User: What chemical problem does this site on Rheinheimera SecB, a preprotein translocase subunit, pose for a 67-residue minibinder?

Target: MKVGGEAMNLLLQEAIDNLSINDVYLTHVQSSIAADSPAKYENFEQFLTQTRSALPVVSEIELQNGEHLVRVECGYGFRWVEEAEGQEPVQKACIEATFAAEYSMKKLISNEAIAEFAKKNVHHHVWPFWREFLMSQTERMRLPRVTVHMWQFGFENLEKKAEPT

Starting binder: MTTYDIDLPPPDSPDRREVGRLHLFLERDDDGEVVEVPVPVPPDAVRVRVSVPDDFPGRPVRKELRR

Modelled complex:
Amino acid sequence: MKVGGEAMNLLLQEAIDNLSINDVYLTHVQSSIAADSPAKYENFEQFLTQTRSALPVVSEIELQNGEHLVRVECGYGFRWVEEAEGQEPVQKACIEATFAAEYSMKKLISNEAIAEFAKKNVHHHVWPFWREFLMSQTERMRLPRVTVHMWQFGFENLEKKAEPT
Amino acid sequence: MTTYDIDLPPPDSPDRREVGRLHLFLERDDDGEVVEVPVPVPPDAVRVRVSVPDDFPGRPVRKELRR
């Protein structure tokens, strides 16, 4: 019997073999910028930038015809924050989106296999959509261009300090 | 992950009046606040298993189907 990482790899592979992506779409969008600090007139490159991704919410859906779908909601965020020593950080701008990825299930697989797939693989399918959304939203808001790296396992709730300019 | 299994009324049932989302209402363990988790479902869904991260709140206290 395999324990730990090897058992999880087999579960992940089972899900990879049996889940086929059908769609990726937005389910929630939130964008804001501080009204007294529009990026058109303020140097947003001075602010700290932070990224966020939430662990997914997973729905396995049985249809009346006996087919099963898997729907995974992935939340992502990016924000600019002004920090001062001894003060609470002030959010200057925020872009957040939740995407749903929907899959058909070729054969029934365990809940554990679905969970491992949602944790490790779904982000690869959704990340390009988030990257495009973030780039287009920053342009609409006249925020600085953000370079978003390819998704890597374990790339969750990361914070990055803005580089000095 | 914490998992909730929900049976839905059949699509042609009077109890399935509107195609919409399942709403789970979870009571958070740390402060008792009730958090609404909307779960959109297809109109022909008959069963849903919802899994949420373990650091997400609570236990279910109510579920609803609505638009």
């Amino acid at each position: 019997m395999k324990v730990g990482g090897e058992a999880m790899n087999l579960l992940l592979q089972e899900a990879i073999d049996n889940l086929s992506i059908n769609d990726v779409y937005l389910t929630h969008v939130q964008s804001s910028i501080a009204a007294d600090s529009p990026a058109k007139y303020e140097n947003f490159e001075q602010f700290l930038t932070q990224t966020r991704s939430a662990l997914p919410v997973v729905s396995e859906i049985e249809l009346q015809n006996g087919e099963h779908l898997v729907r995974v909601e992935c939340g992502y965020g990016f924000r600019w924050v002004e920090e001062a020593e001894g003060q609470e950080p002030v959010q200057k701008a925020c872009i957040e989106a939740t995407f749903a990825a929907e899959y058909s299930m070729k054969k029934l697989i365990s809940n554990e296999a679905i969970a491992e797939f949602a944790k490790k693989n779904v982000h690869h399918h959704v990340w390009p959509f988030w990257r495009e959304f973030l780039m287009s939203q920053t342009e609409r808001m006249r925020l600085p261009r953000v370079t978003v790296h390819m998704w890597q396992f374990g790339f969750e709730n990361l914070e990055k300090k803005a580089e000095p300019t | 992950m914490t998992t909730y299994d929900i049976d839905l009324p059949p699509p042609d049932s009077p109890d399935r009046r509107e195609v919409g989302r399942l709403h789970l209402f979870l009571e958070r363990d740390d402060d008792g606040e009730v958090v609404e988790v909307p779960v959109p479902v297809p109109p022909d869904a008959v069963r849903v298993r919802v899994s949420v991260p373990d650091d997400f709140p609570g236990r279910p206290v109510r579920k609803e189907l609505r638009r």

Advisor: The site offers an exposed strand whose backbone can take hydrogen bonds, amid a mix of greasy and charged side chains. Initially, binder residues 46 to 51 pair with the target between Val58 and Glu62, while binder Pro40 rests against target Arg71. Every structure and outcome here is computed, and none is measured.

User: What is expected from aspartate in place of Val39 and serine in place of Pro40?

Advisor: Binding is likely impaired relative to the parent, the best design so far. Asp39 trades a faint touch on target Ser59 for a salt bridge with Arg71, but sits near the like-charged Glu73. Ser40 hydrogen-bonds to target Arg71 through backbone, replacing the proline's packing. Repulsion or lost packing may outweigh the gains.

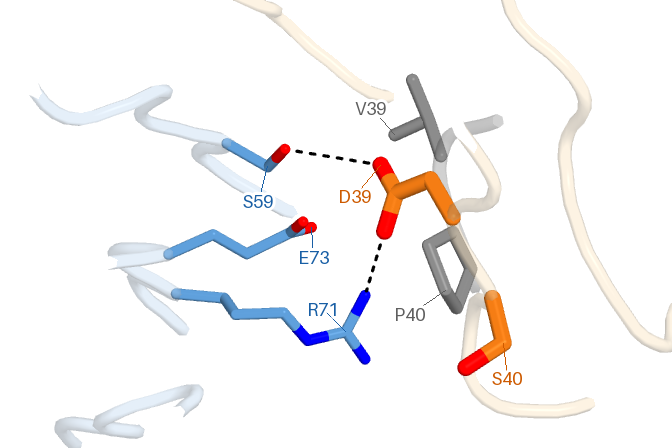
Asp39 and Ser40 near target Ser59, Arg71 and Glu73, with old side chains gray, new ones orange and target residues blue. The close-ups each come from a single predicted structure, whose polar contacts are dashed; the discussion ignores those that don't recur across predictions.

User: Is binding preserved, improved or reduced with threonine in place of Val46?

Advisor: Preserved, by prediction. Threonine keeps the backbone pairing with target Glu62 and the contact with Gln64. A new hydrogen bond to Glu62's backbone perhaps offsets lost packing against that residue.

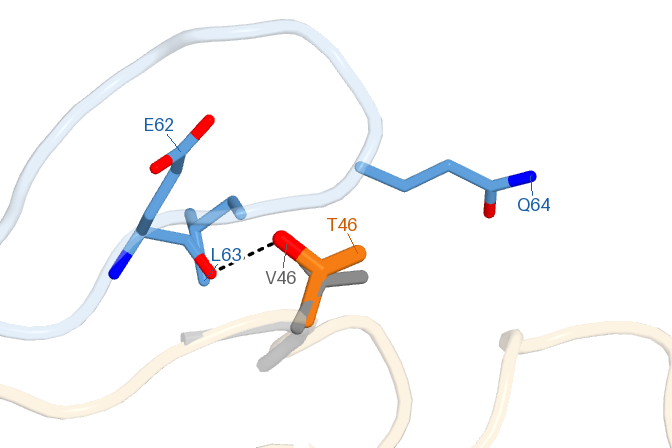
Thr46 beside target Glu62, Leu63 and Gln64.

User: Do threonine in place of Pro40, valine in place of Asp44 and glutamine in place of Arg47 leave binding better or worse?

Advisor: Far worse, as modelled. The original residues engage target Arg71, Leu63, Gln64 and Glu62, but the variant cannot be placed reliably, so no single cause emerges.

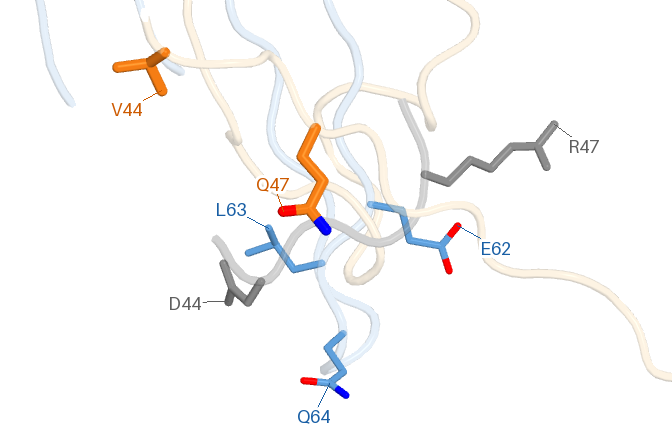
Val44 and Gln47 overlaid on the parent's pose, near target Glu62, Leu63 and Gln64.

User: Does the binder hold more tightly with phenylalanine in place of Asp44, leucine in place of Ala45 and glutamine in place of Arg49?

Advisor: No, predicted binding is much weaker. In the parent, Asp44 and Arg49 bond to the backbone of target Gln64 and Glu60, while Ala45 grazes the strand. The variant has no trustworthy placement; bulkier loop residues may disturb the pairing.

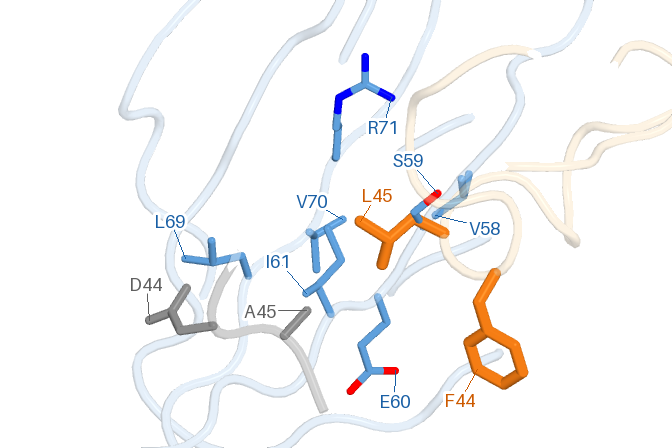
Phe44 and Leu45 overlaid on the parent's pose, with target Val58 to Ile61 and Leu69 to Arg71.

User: Would leucine in place of Val37 and aspartate in place of Ser51 mature affinity?

Advisor: No, computed affinity stays flat. Position 37 still lacks steady contact, and Asp51 retains the backbone bond to target Val58. Binder Arg49 gains contacts with target Glu60 and Asn111, while binder Met1 leaves Val58 and Thr3 leaves Asn111.

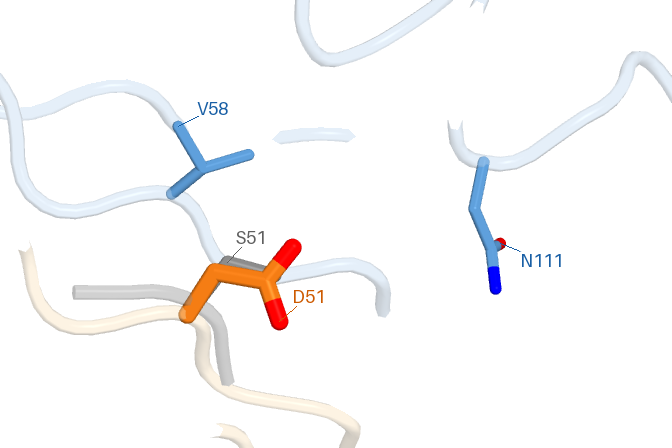
Asp51 with target Val58 and Asn111.

User: What should I expect from glutamate in place of Asp30?

Advisor: Binding is likely comparable to the parent's. This loop position keeps its charge and engages the target in neither form.

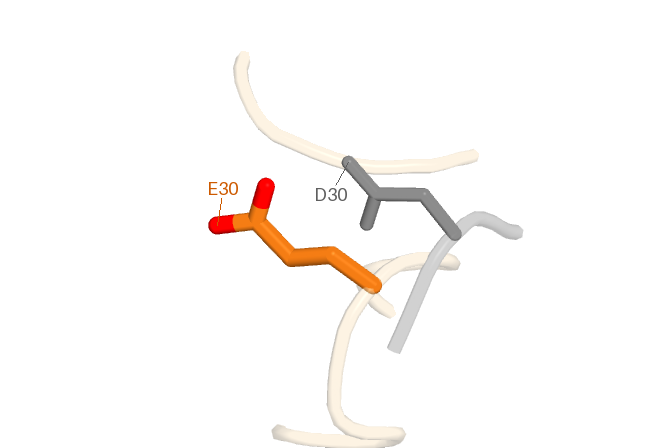
Glu30, with no target residue nearby.

User: How does binding respond to isoleucine in place of Val19 and asparagine in place of Asp44?

Advisor: It is predicted to improve, making this the new parent. Position 19 has no lasting target contact either way. Asn44 keeps the packing against target Leu63 and the backbone bond to Gln64, and binder Val46 now reaches Leu63 too. Shedding charge beside a leucine may help, though neither mutation is isolated.

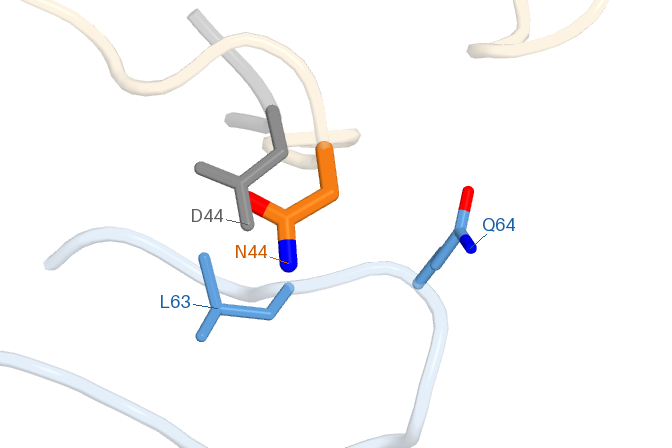
Asn44 beside target Leu63 and Gln64.

User: Is binding better or worse with asparagine in place of Val50?

Advisor: Much worse, in the prediction. Val50 only brushes target Val57, Val58 and Ser59, yet asparagine loses even that and the binder docks differently. The valine may support the pairing strand in a way a polar amide cannot.

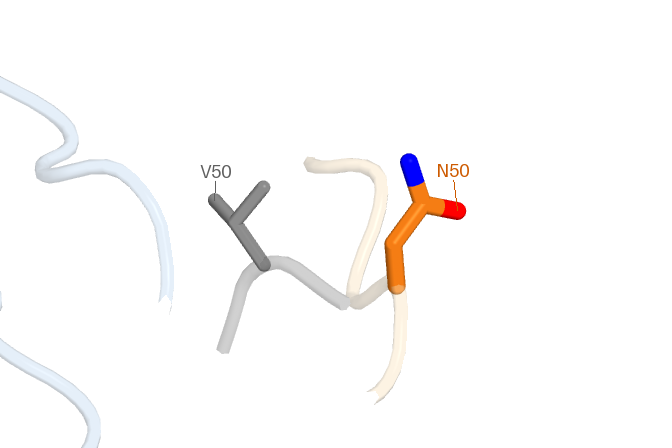
Asn50 with the parent overlaid on the variant's pose, and no target residue nearby.

User: Does phenylalanine in place of Lys63 give tighter binding?

Advisor: Yes, modelled binding is tighter, and the mutation joins the parent. The contacts do not explain it: neither side chain steadily meets the target, and binder Met1 loses touch with target Pro56.

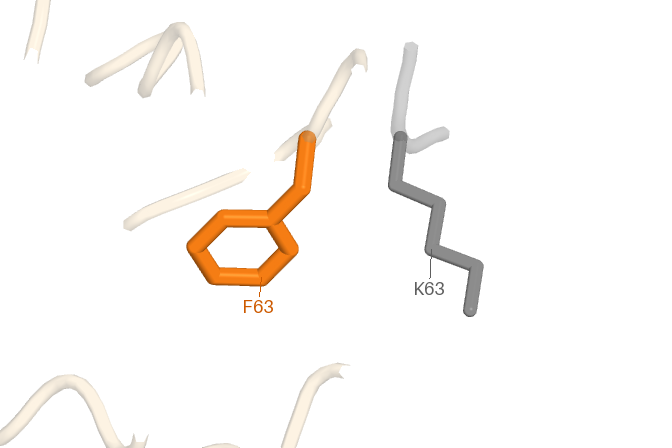
Binder Phe63, with no target residue nearby.

User: Are serine in place of Pro11, isoleucine in place of Pro42 and threonine in place of Arg49 affinity-maturing?

Advisor: No, they sharply erode predicted affinity. Ser11 lets go of target Gln64, and Ile42 keeps Ile61 but loses Leu63. Binder Asn44 and Val46 also leave Leu63, and Pro53 leaves target Pro56. Thr49 still pairs with target Glu60, so the widespread loss of packing is a plausible cause.

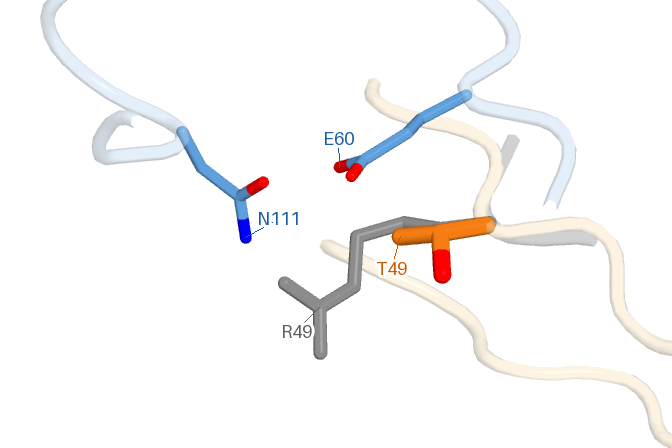
Thr49 with target Glu60 and Asn111.

User: What is the outlook for tryptophan in place of Pro38 and asparagine in place of Arg49?

Advisor: Binding is likely greatly impaired. Pro38 skims target Arg71 and Glu73, the tryptophan only Glu73. Asn49 keeps the backbone bond to target Glu60, and binder Met1 slips off target Ala115. These small shifts hardly explain the drop, though losing a positive charge near Glu60 might contribute.

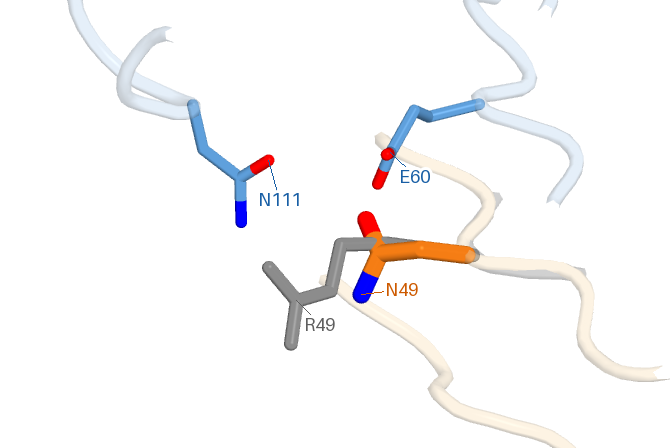
Asn49 with target Glu60 and Asn111.

User: What happens to binding with glutamate in place of Met1 and alanine in place of Pro53?

Advisor: It is predicted to fall. Methionine lies against target Val58 and Ala115, whereas glutamate just grazes Ala115. Ala53 keeps target Leu55 but loses Pro56. A new salt bridge from binder Arg49 to target Glu60 apparently cannot repay the lost nonpolar contact.

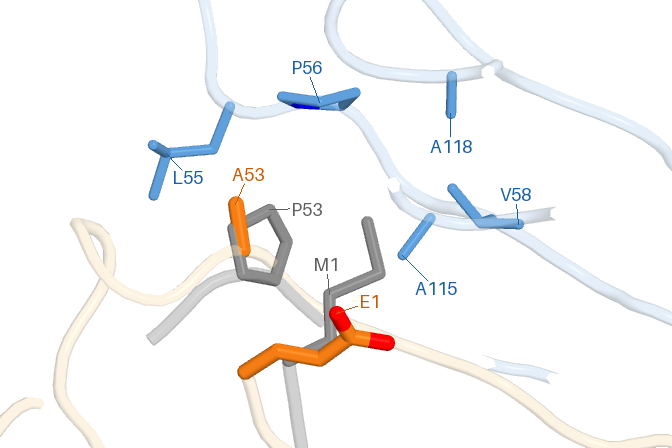
Glu1 and Ala53 near target Leu55, Pro56, Val58 and Ala115.

User: Is binding better or worse with glutamine in place of Met1, alanine in place of Pro38 and isoleucine in place of Ala45?

Advisor: Far worse, as computed. Gln1 gives up methionine's packing and merely skirts target Asn111 and Ala115, while Ala38 loses its light contacts. Ile45 settles against target Ile61, but binder Pro42 leaves that residue and Pro40 leaves target Arg71. Any of the mutations could be responsible.

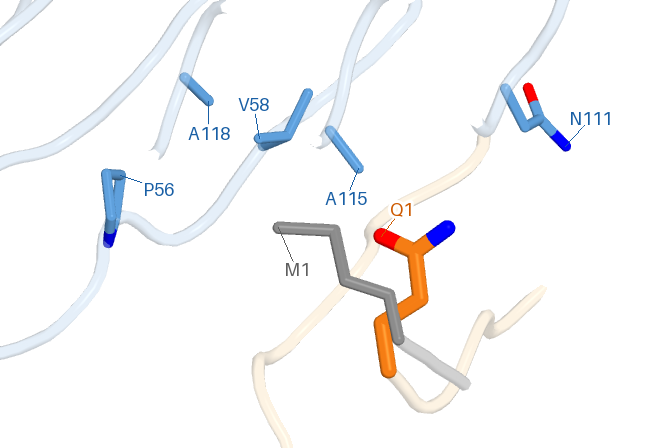
Gln1 near target Val58, Asn111 and Ala115.

User: Does valine in place of Pro38 tighten binding?

Advisor: No, predicted binding is essentially unchanged, so the parent stays. Valine, like proline, only brushes target Arg71 and Glu73. Binder Thr3 and Val39 gain contacts with target Asn111 and Ser59 respectively, while Pro42 loses target Leu63.

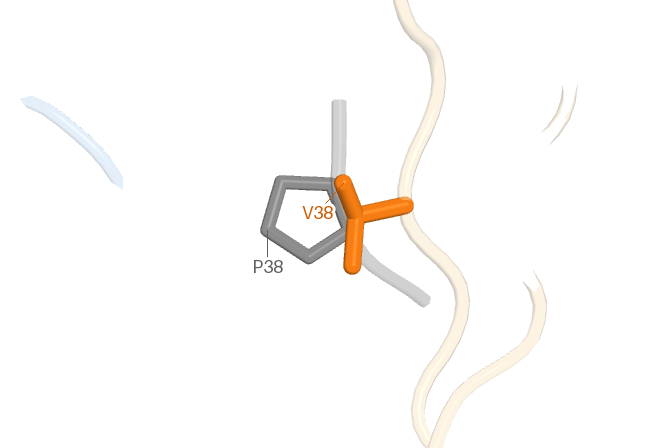
Val38, with no target residue close enough to draw.

User: Would glutamate in place of Pro40, glutamate in place of Val46 and tryptophan in place of Pro60 mature affinity?

Advisor: No, modelled affinity erodes severely. Glu40 makes only glancing contact with target Ile61 and Arg71, forfeiting the proline's packing. Glu46 keeps its backbone bond but puts negative charge beside target Glu62, probably a repulsion. Binder position 60 stays clear of the target, and Pro53 loses target Pro56.

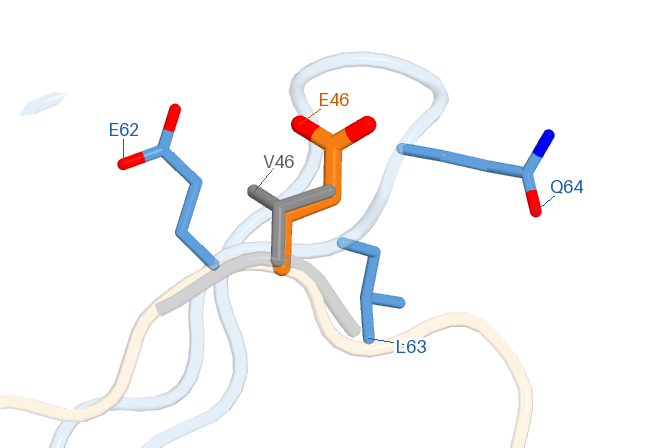
Glu46 beside target Glu62, Leu63 and Gln64.

User: What is expected from isoleucine in place of Val37, valine in place of Pro38 and leucine in place of Val61?

Advisor: Binding is likely improved, and all three are kept. Position 37 shifts from grazing target Glu73 to packing against Val57, and Val38 forms a backbone hydrogen bond to target Arg71. Binder Leu61, like the valine, makes no steady contact. Binder Val39 gains target Ser59 and Ile61, and Val52 gains Val57, while Pro42 releases Ile61 and Leu63. Since Val38 alone is neutral, the gain presumably needs at least one companion mutation.

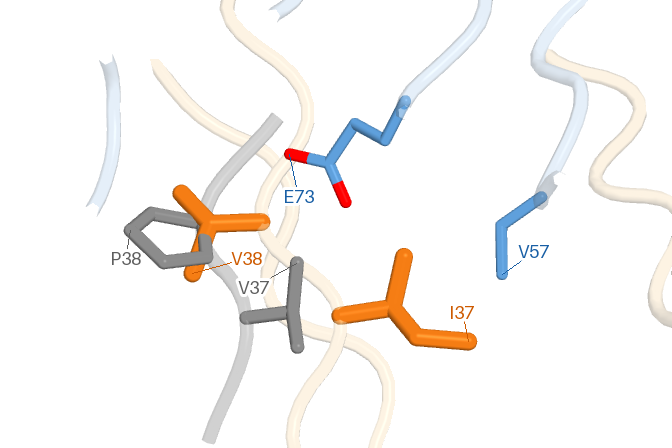
Ile37 and Val38 with target Val57 and Glu73.

User: Which design is best overall?

Advisor: The one from that step, carrying Ile19, Ile37, Val38, Asn44, Leu61 and Phe63. It is predicted to bind far better than the start, with a confidently modelled interface.

Final binder: MTTYDIDLPPPDSPDRREIGRLHLFLERDDDGEVVEIVVPVPPNAVRVRVSVPDDFPGRPLRFELRR

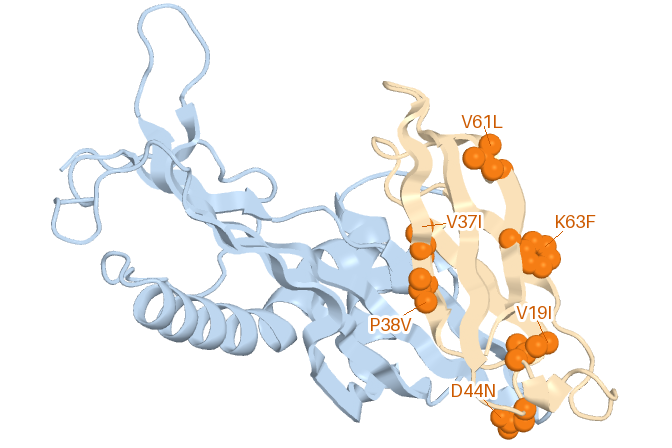
The final complex, with the target pale blue, the binder pale orange and mutated side chains as orange spheres.

User: So what does this target want from a binder?

Advisor: The predictions favor backbone pairing from binder positions 44, 46, 47, 49 and 51 to target Gln64, Glu62, Glu60 and Val58, flanked by nonpolar packing. That means Ile37 and Val52 against target Val57, Val39 against Ile61, Pro40 against Arg71, Pro53 against Leu55 and Pro56, and Met1 against Val58 and Ala115. Position 44 suits asparagine, 46 accepts valine or threonine, and 51 tolerates serine or aspartate. Phe63 helps without steady target contact.

They disfavor asparagine at position 50 and, less certainly, acidic side chains near target Glu62 or Glu73. Every step replacing Met1, Pro40 or Arg49 also lowers predicted binding, though always alongside other mutations, so keeping these residues is the cautious choice.